The target is the ATP synthase epsilon chain from Dadabacteria bacterium.

Target sequence: MTEISTLAEKLRLKIITPEKLVFDGEVEELVAPGQMGEFGVLPGHVPFLSVLFPGRLRFRTEESGENTLIIHGGLADVKDDTISILTDQSENPEEVDVSAAKKDAEAFQKELDELQDAEPSQREELDKKLRIARARAGE

Starting minibinder sequence: MKEYKKELKKLRKRLKKIAKKKNKEIAKIFLEEIKELIKSLDDDEEDDETDEEFLAAIRIIAKFVDKLEK

Here is the predicted structure of the unmutated complex.
Amino acid sequence: MTEISTLAEKLRLKIITPEKLVFDGEVEELVAPGQMGEFGVLPGHVPFLSVLFPGRLRFRTEESGENTLIIHGGLADVKDDTISILTDQSENPEEVDVSAAKKDAEAFQKELDELQDAEPSQREELDKKLRIARARAGE
Amino acid sequence: MKEYKKELKKLRKRLKKIAKKKNKEIAKIFLEEIKELIKSLDDDEEDDETDEEFLAAIRIIAKFVDKLEK
Repeated sequence: MTEISTLAEKLRLKIITPEKLVFDGEVEELVAPGQMGEFGVLPGHVPFLSVLFPGRLRFRTEESGENTLIIHGGLADVKDDTISILTDQSENPEEVDVSAAKKDAEAFQKELDELQDAEPSQREELDKKLRIARARAGE
Repeated sequence: MKEYKKELKKLRKRLKKIAKKKNKEIAKIFLEEIKELIKSLDDDEEDDETDEEFLAAIRIIAKFVDKLEK
């Protein structure tokens, strides 16, 4: 038993939507859009659970280097050098209409600025739409 | 406190049904997440329900289970 090596030299990332497993593989690191700002995960990270805002998820693989996905919010669960990202939807930044996203972000921001005495859920829904539009726009 | 655990167990049952029908792989992944959450509650025997993030996680998972059933 003198030869027990640390097994977790790599991080395992799973990105899951209700419809499909978007990604399952080894990564060197991940940066995710948390409620308190972006946070990073490396091998050896302590266990934690975090709610994710809509935004850009970034991770590096040995094969392809830097990868970016747009996620519509969700949950990050980190344990045993495995990250599970549960999200409503993910999008490839290369497939989105950036110009349309910028227009959407401007419209949602204006709508949000004009909102007064709204129900908390109404404001939350608009904020989510704005964050998604900004993520699509590269902002 | 115990209500969070009951909600997770209800979600677990719903996911088991889905796993049998059509979305087996995704349902299994969500089942593992729910098992870990239930385990976390068992390890913390104190009735501290002030963890807003834990409640938010349960709500997020419930929404995903709803989508999986459709």

All structures and binding effects described here are computed predictions, and none has been measured.

## Candidate 1: N23I

N23I is likely a setback. Binder N23, on helix 2, has no lasting contact with the target, and with isoleucine there the binder cannot be placed reliably, so the contacts offer no explanation. The starting sequence remains the working design.

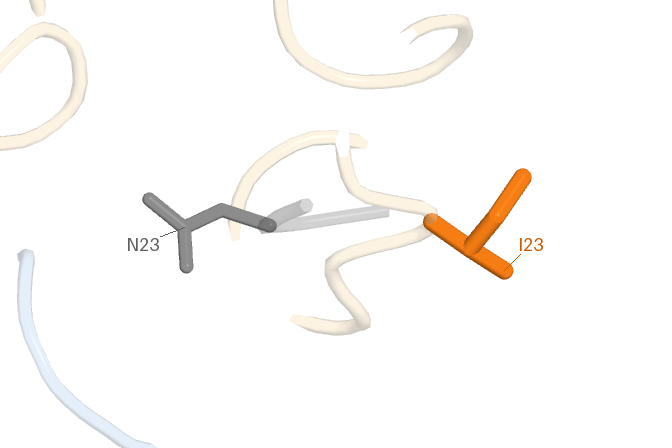
N23I laid onto the earlier pose, with the old side chain gray and the new one orange; target residues, blue in close-ups, are too distant to appear. These views use one predicted model apiece and draw its polar contacts as dashes; the text goes by what most predictions agree on, which may be fewer bonds.

## Candidate 2: I26W/K39E

Consider I26W/K39E. Relative to the working design, predicted affinity is essentially unchanged, and neither mutation is kept. On helix 2, binder I26 lies against target I16, P18, K20 and L21, whereas the bulkier tryptophan rests on target E19. Binder F30 picks up target T17 and P18, which may compensate. Binder position 39 stays out of the interface with either charge.

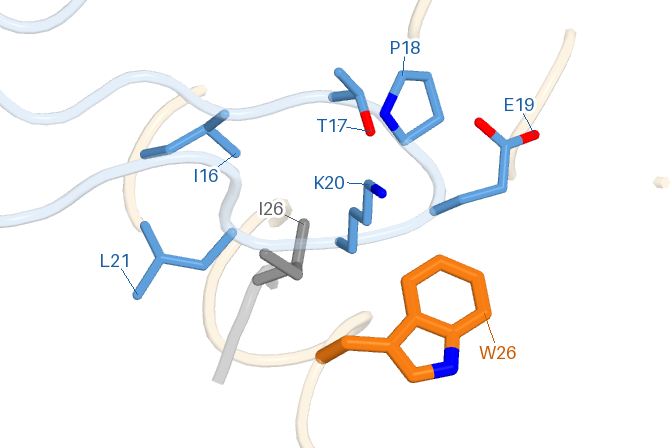
I26W beside the target stretch from I16 to L21.

## Candidate 3: E36Q/F64H

Against the working design, E36Q/F64H ties on predicted affinity and is not adopted. Binder Q36 replaces a salt bridge to target K79 with a hydrogen bond. On helix 3, H64 retains the phenylalanine's packing against target P18, L86 and T87 and hydrogen bonds to target D88. Both new side chains keep their predecessors' partners, which may be why little changes.

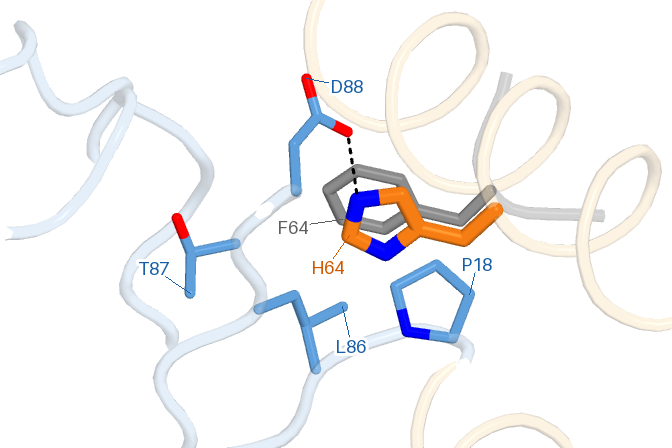
F64H with target P18, L86, T87 and D88.

## Candidate 4: A57E/L68F

The A57E/L68F variant is predicted to bind about as tightly as the working design, which stays in place. Binder A57 touches target L75, while the longer glutamate lies against target L49 instead. Binder F68 covers target P18 as the leucine did. Binder F30 gains that proline and binder F64 loses it, suggesting that packing is redistributed with no net benefit.

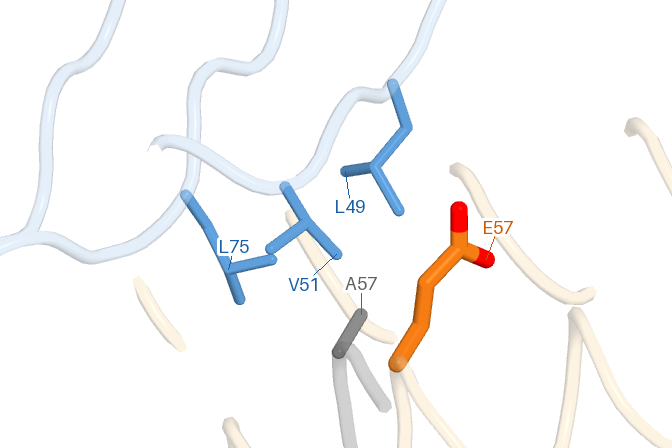
A57E with target L49, V51 and L75.

## Candidate 5: I29K/F54L/K67F

When I29K/F54L/K67F is applied, binding is expected to weaken, so the set is dropped. Binder K29 gives up the isoleucine's packing on target I16, and binder L54 loses a glancing contact with target L49. Binder F67 lies against target P18 and E19 but cannot form the lysine's salt bridge to target D88. Lost packing and lost charge pairing are both plausible costs, though neither is isolated.

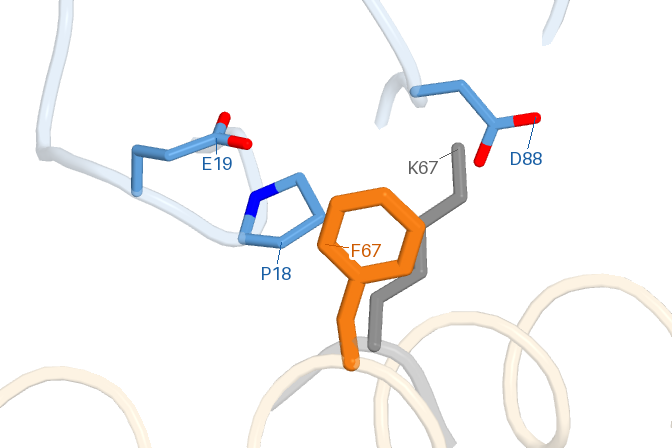
K67F with target P18, E19 and D88.

## Candidate 6: I29N/E36M/I60A

I29N/E36M/I60A is likely a wash and is not carried forward. Binder N29 stays against target I16 and adds a hydrogen bond to target K14, which also forms a salt bridge with binder E32. Meanwhile, binder M36 touches target K79 without pairing with its charge, and binder A60 is too short to reach target V51 and G74. These gains and losses may cancel.

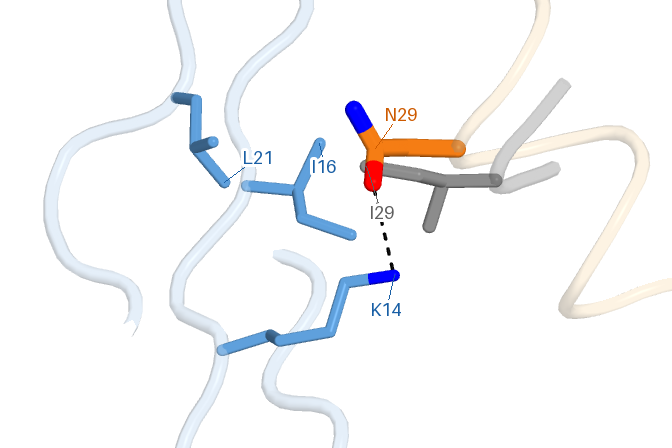
I29N with target K14, I16 and L21.

## Candidate 7: L37A/L68Q

Consider L37A/L68Q. Predicted affinity falls relative to the working design, and the pair is discarded. Binder A37 loses the leucine's faint contact with target L49. Binder Q68 trades nonpolar packing on target P18 for a hydrogen bond to its backbone. That may be a poor exchange, since an amide must shed water to make such a bond, but either mutation could be responsible.

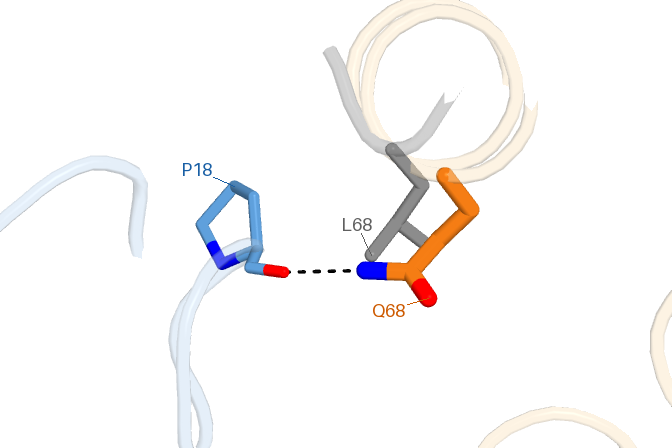
L68Q beside target P18.

## Candidate 8: I29E

Against the working design, I29E wins on predicted affinity. The binder's glutamate preserves the packing on target I16 while its carboxylate forms a salt bridge with target K14. Adding a charge pair without giving up packing probably explains the gain, which comes even though binder I61 loses target L75. This fits the tie with asparagine and the loss with lysine here, although both came with other mutations. I29E joins the working design.

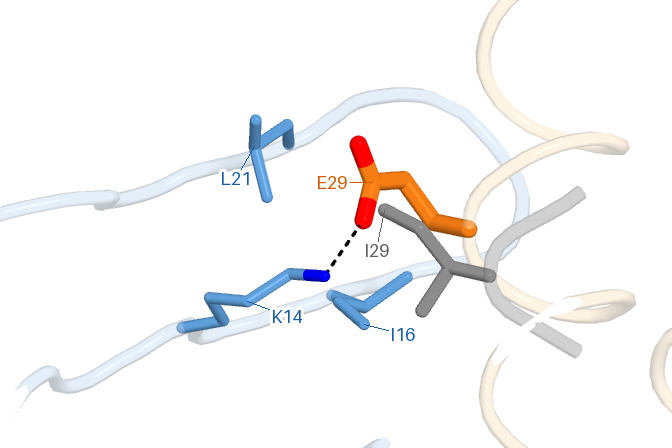
I29E with target K14, I16 and L21.

## Candidate 9: I60M/F64Y

The I60M/F64Y variant is predicted to bind less tightly than the working design and is set aside. The binder shifts, and its position 60 moves from target G74 to G73 and D88. Binder Y64 hydrogen bonds to target E19 and still touches target P18 and D88, but leaves L86 and T87. Losing that packing may outweigh the new bond, though the methionine could also contribute.

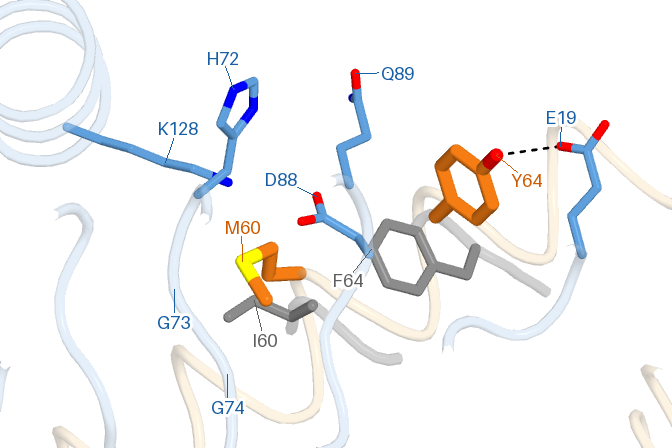
F64Y and I60M, with the old binder laid onto the new pose, near target residues including E19, G73, G74 and D88.

## Candidate 10: A57I

When A57I is applied, the modelled hold on the target weakens, so alanine stays. Binder A57 touches target L75, and isoleucine extends this to target L49 and V51. Elsewhere some contacts form, but binder F30 loses target I16 and binder F54 loses target L49. A larger nonpolar residue looks well suited to this patch, and the contacts do not clearly explain the decline.

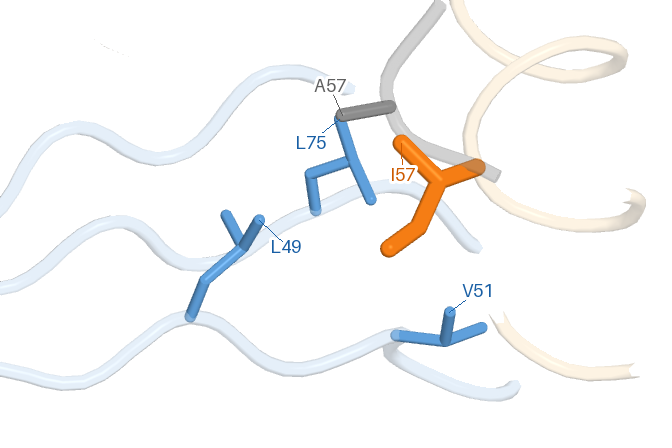
A57I with target L49, V51 and L75.

## Candidate 11: E53I/L68F

E53I/L68F is likely a major setback and is not kept. In the working design, binder E53 rests on target L49 and binder L68 on target P18; the variant yields no trustworthy pose to compare. L68F was part of a tie in candidate 4, which casts suspicion on E53I, but the surrounding sequence differs and the cause is unresolved.

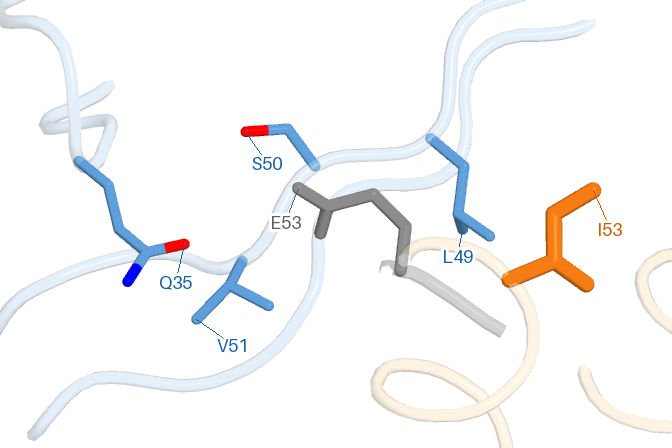
E53I laid onto the earlier pose, with target Q35, L49, S50 and V51.

## Candidate 12: F30I/E53R

Consider F30I/E53R. Relative to the working design, predicted affinity rises. Binder F30 spans target I16, T17, P18 and L86, while the smaller isoleucine keeps only L86. Binder F64 takes over target I16 and T17 and leaves D88, perhaps using space the other ring has vacated. Binder position 53 still lies against target L49 despite its reversed charge. Neither mutation can be credited alone, and both enter the working design.

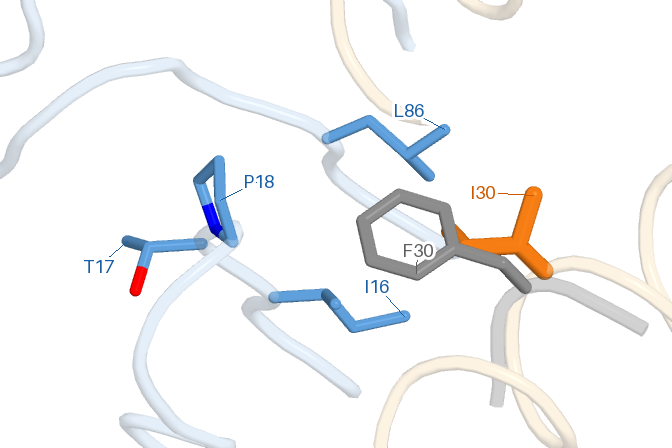
F30I with target I16, T17, P18 and L86.

## Candidate 13: N23I/E25K/A57I

Against the working design, N23I/E25K/A57I comes out ahead on computed affinity, and all three mutations are carried forward. Unlike the asparagine, binder I23 reaches target I16 and K20. Binder K25 loses the glutamate's contact with target L21, and binder I57 touches target L49 and L75, as the alanine does in the preceding design.

The pose also shifts: binder I26 leaves target P18, K20 and L21 for K14, and the binder's own K20 hydrogen bonds to the backbone of target P18. N23I and A57I each fared worse alone in earlier designs, so their value appears to depend on the surrounding sequence and the pose it supports.

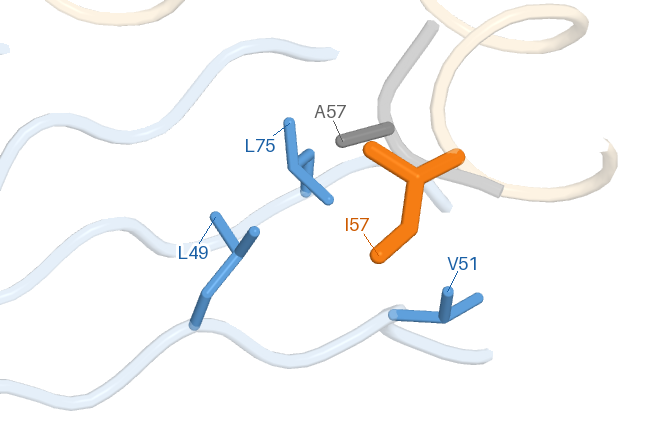
A57I with target L49, V51 and L75.

## Candidate 14: I23Q/E33S

The I23Q/E33S variant is predicted to bind far less tightly than the working design and is discarded. Binder Q23 only grazes target P18, losing the isoleucine's packing on target I16 and K20. Binder S33 gives up a salt bridge to target K79 and hydrogen bonds to target D77. The pose moves, and binder K20 loses its bond to target P18. A polar residue at binder position 23 may no longer support the previous pose, though this pair alone cannot establish that.

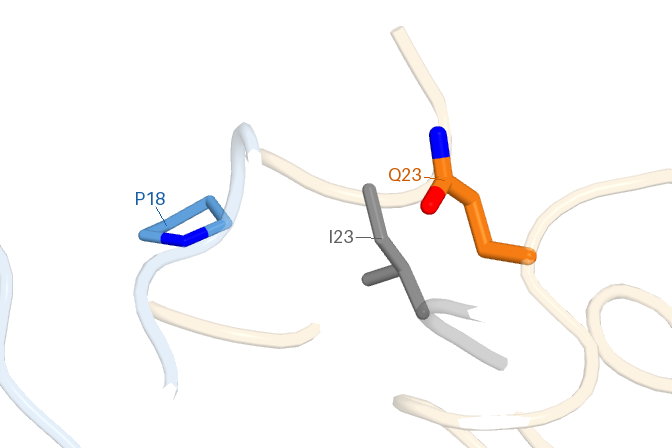
I23Q near target P18, with the old binder laid onto the new pose.

## Candidate 15: I30F/D44K/I57A

When I30F/D44K/I57A is applied, binding is expected to loosen, and the working design stands. Binder F30 keeps the isoleucine's contacts with target D77, S84 and L86 and spreads onto L49, L75, A76 and I85. Binder A57 retains target L75 but loses L49, while binder loop position 44 stays clear of the target. The ring's wider footprint does not make this combination better, possibly because the two isoleucines fit this pose more comfortably.

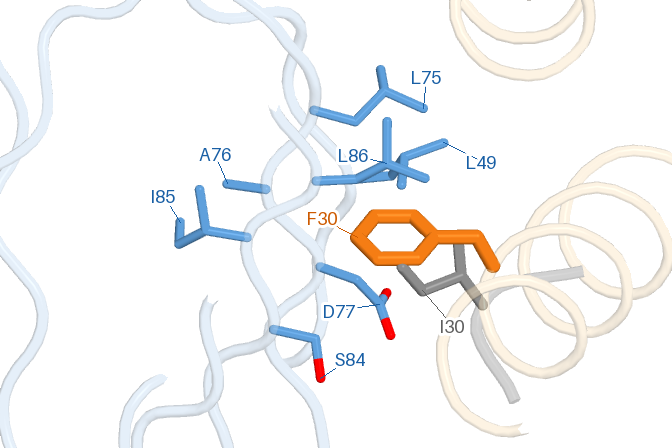
I30F with target L49, L75, A76, D77, S84, I85 and L86.

## Candidate 16: E33S/L37I

E33S/L37I is likely an improvement, and both mutations join the working design. Binder E33 pairs with target K79 but also lies against the negatively charged target D77. Serine gives up the salt bridge and hydrogen bonds to D77, plausibly relieving repulsion. Binder I37 keeps the leucine's contact with target L49, and binder E29 regains its salt bridge to target K14.

The two mutations' shares of the gain are unknown. Still, E33S also appears in candidate 14, which makes I23Q the likelier source of that large loss.

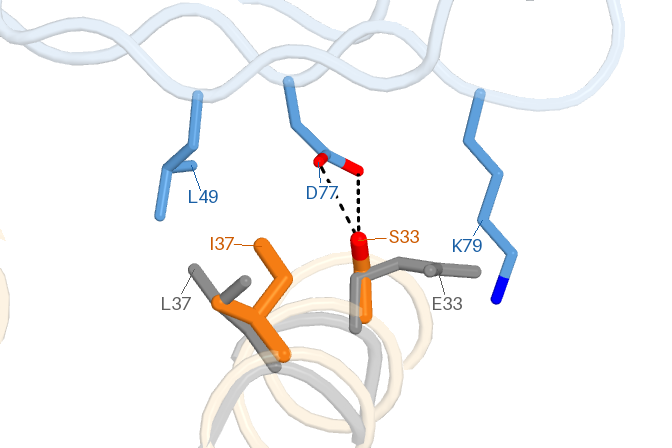
E33S and L37I with target L49, D77 and K79.

## Candidate 17: I57V/F64M

Consider I57V/F64M. Predicted affinity drops sharply relative to the working design, so neither is retained. Binder V57 still meets target L49 and L75, and binder M64 keeps target I16, T17, P18 and L86 while losing T87. Binder I34 also loses target L49. These modest changes hardly explain so large a fall. A shorter side chain at 57 and a flexible one at 64 may fill the same sites less snugly.

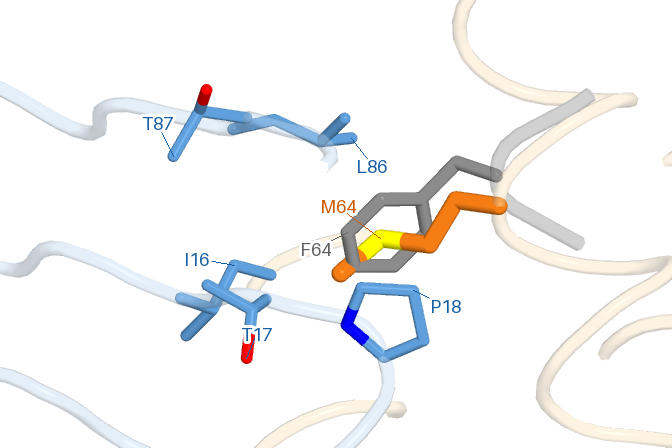
F64M with target I16, T17, P18, L86 and T87.

## Candidate 18: K20E/I30L

Against the working design, K20E/I30L loses heavily on predicted affinity and is not adopted. In the binder's loop, K20 donates a hydrogen bond to the backbone of target P18, which a glutamate side chain cannot do. Binder L30 keeps target D77 and L86 but exchanges S84 for L75, and binder F64 loses target T87. The missing bond, the altered packing or both could account for the loss.

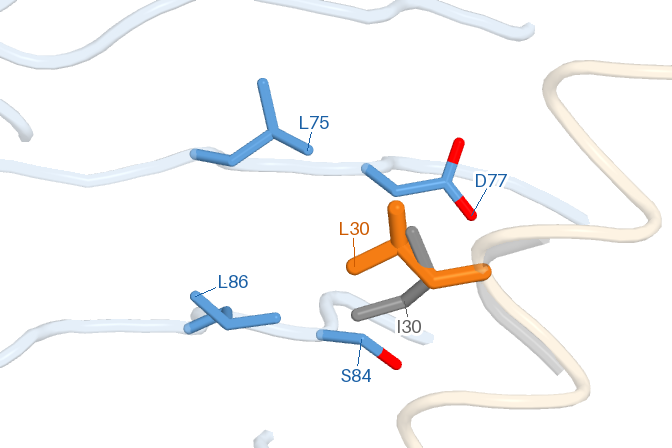
I30L with target L75, D77, S84 and L86.

## The resulting design

The best design overall is candidate 16, which carries N23I/E25K/I29E/F30I/E33S/L37I/E53R/A57I. It is predicted to bind far better than the starting sequence, and its interface is modelled with confidence.

Final sequence: MKEYKKELKKLRKRLKKIAKKKIKKIAKEILESIKEIIKSLDDDEEDDETDERFLAIIRIIAKFVDKLEK

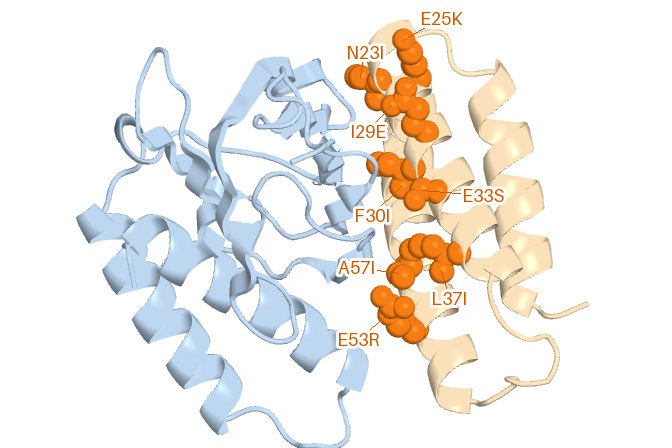
The final complex, with the target pale blue, the binder pale orange and side chains that differ from the start as orange spheres.

## What the target wants from a binder

The predictions favor a largely nonpolar face formed by binder helices 2 and 3. Binder I23 and I26 cover target I16, and binder I30 sits against target D77, S84 and L86. Binder I34, I37, I57, I60 and I61 together cover the hydrophobic patch of target L49, V51 and L75. Binder F64 spans target I16 to P18 along with L86 and T87, and binder L68 adds packing on target P18. A flat ring without a hydroxyl seems to suit position 64: histidine appears in a tie, while tyrosine and methionine appear in losses.

Around this face, the favored polar residues complement their partners. Binder E29 pairs with target K14, the only gain traced to a single mutation, and binder K67 pairs with target D88. The small, neutral binder S33 hydrogen bonds to target D77. Binder K20 and R53 donate hydrogen bonds to the target backbone at P18 and L49, respectively.

The predictions disfavor combinations that reverse the charge at binder position 20, put lysine at 29 while removing it from 67, place glutamine at 23 or 68, or replace I30 with leucine or phenylalanine in the later pose. These cautions come from grouped mutations and remain tentative. Context matters as well: isoleucines at binder positions 23 and 57 are each unfavorable when first tried alone, yet both belong to the design with the best predicted binding.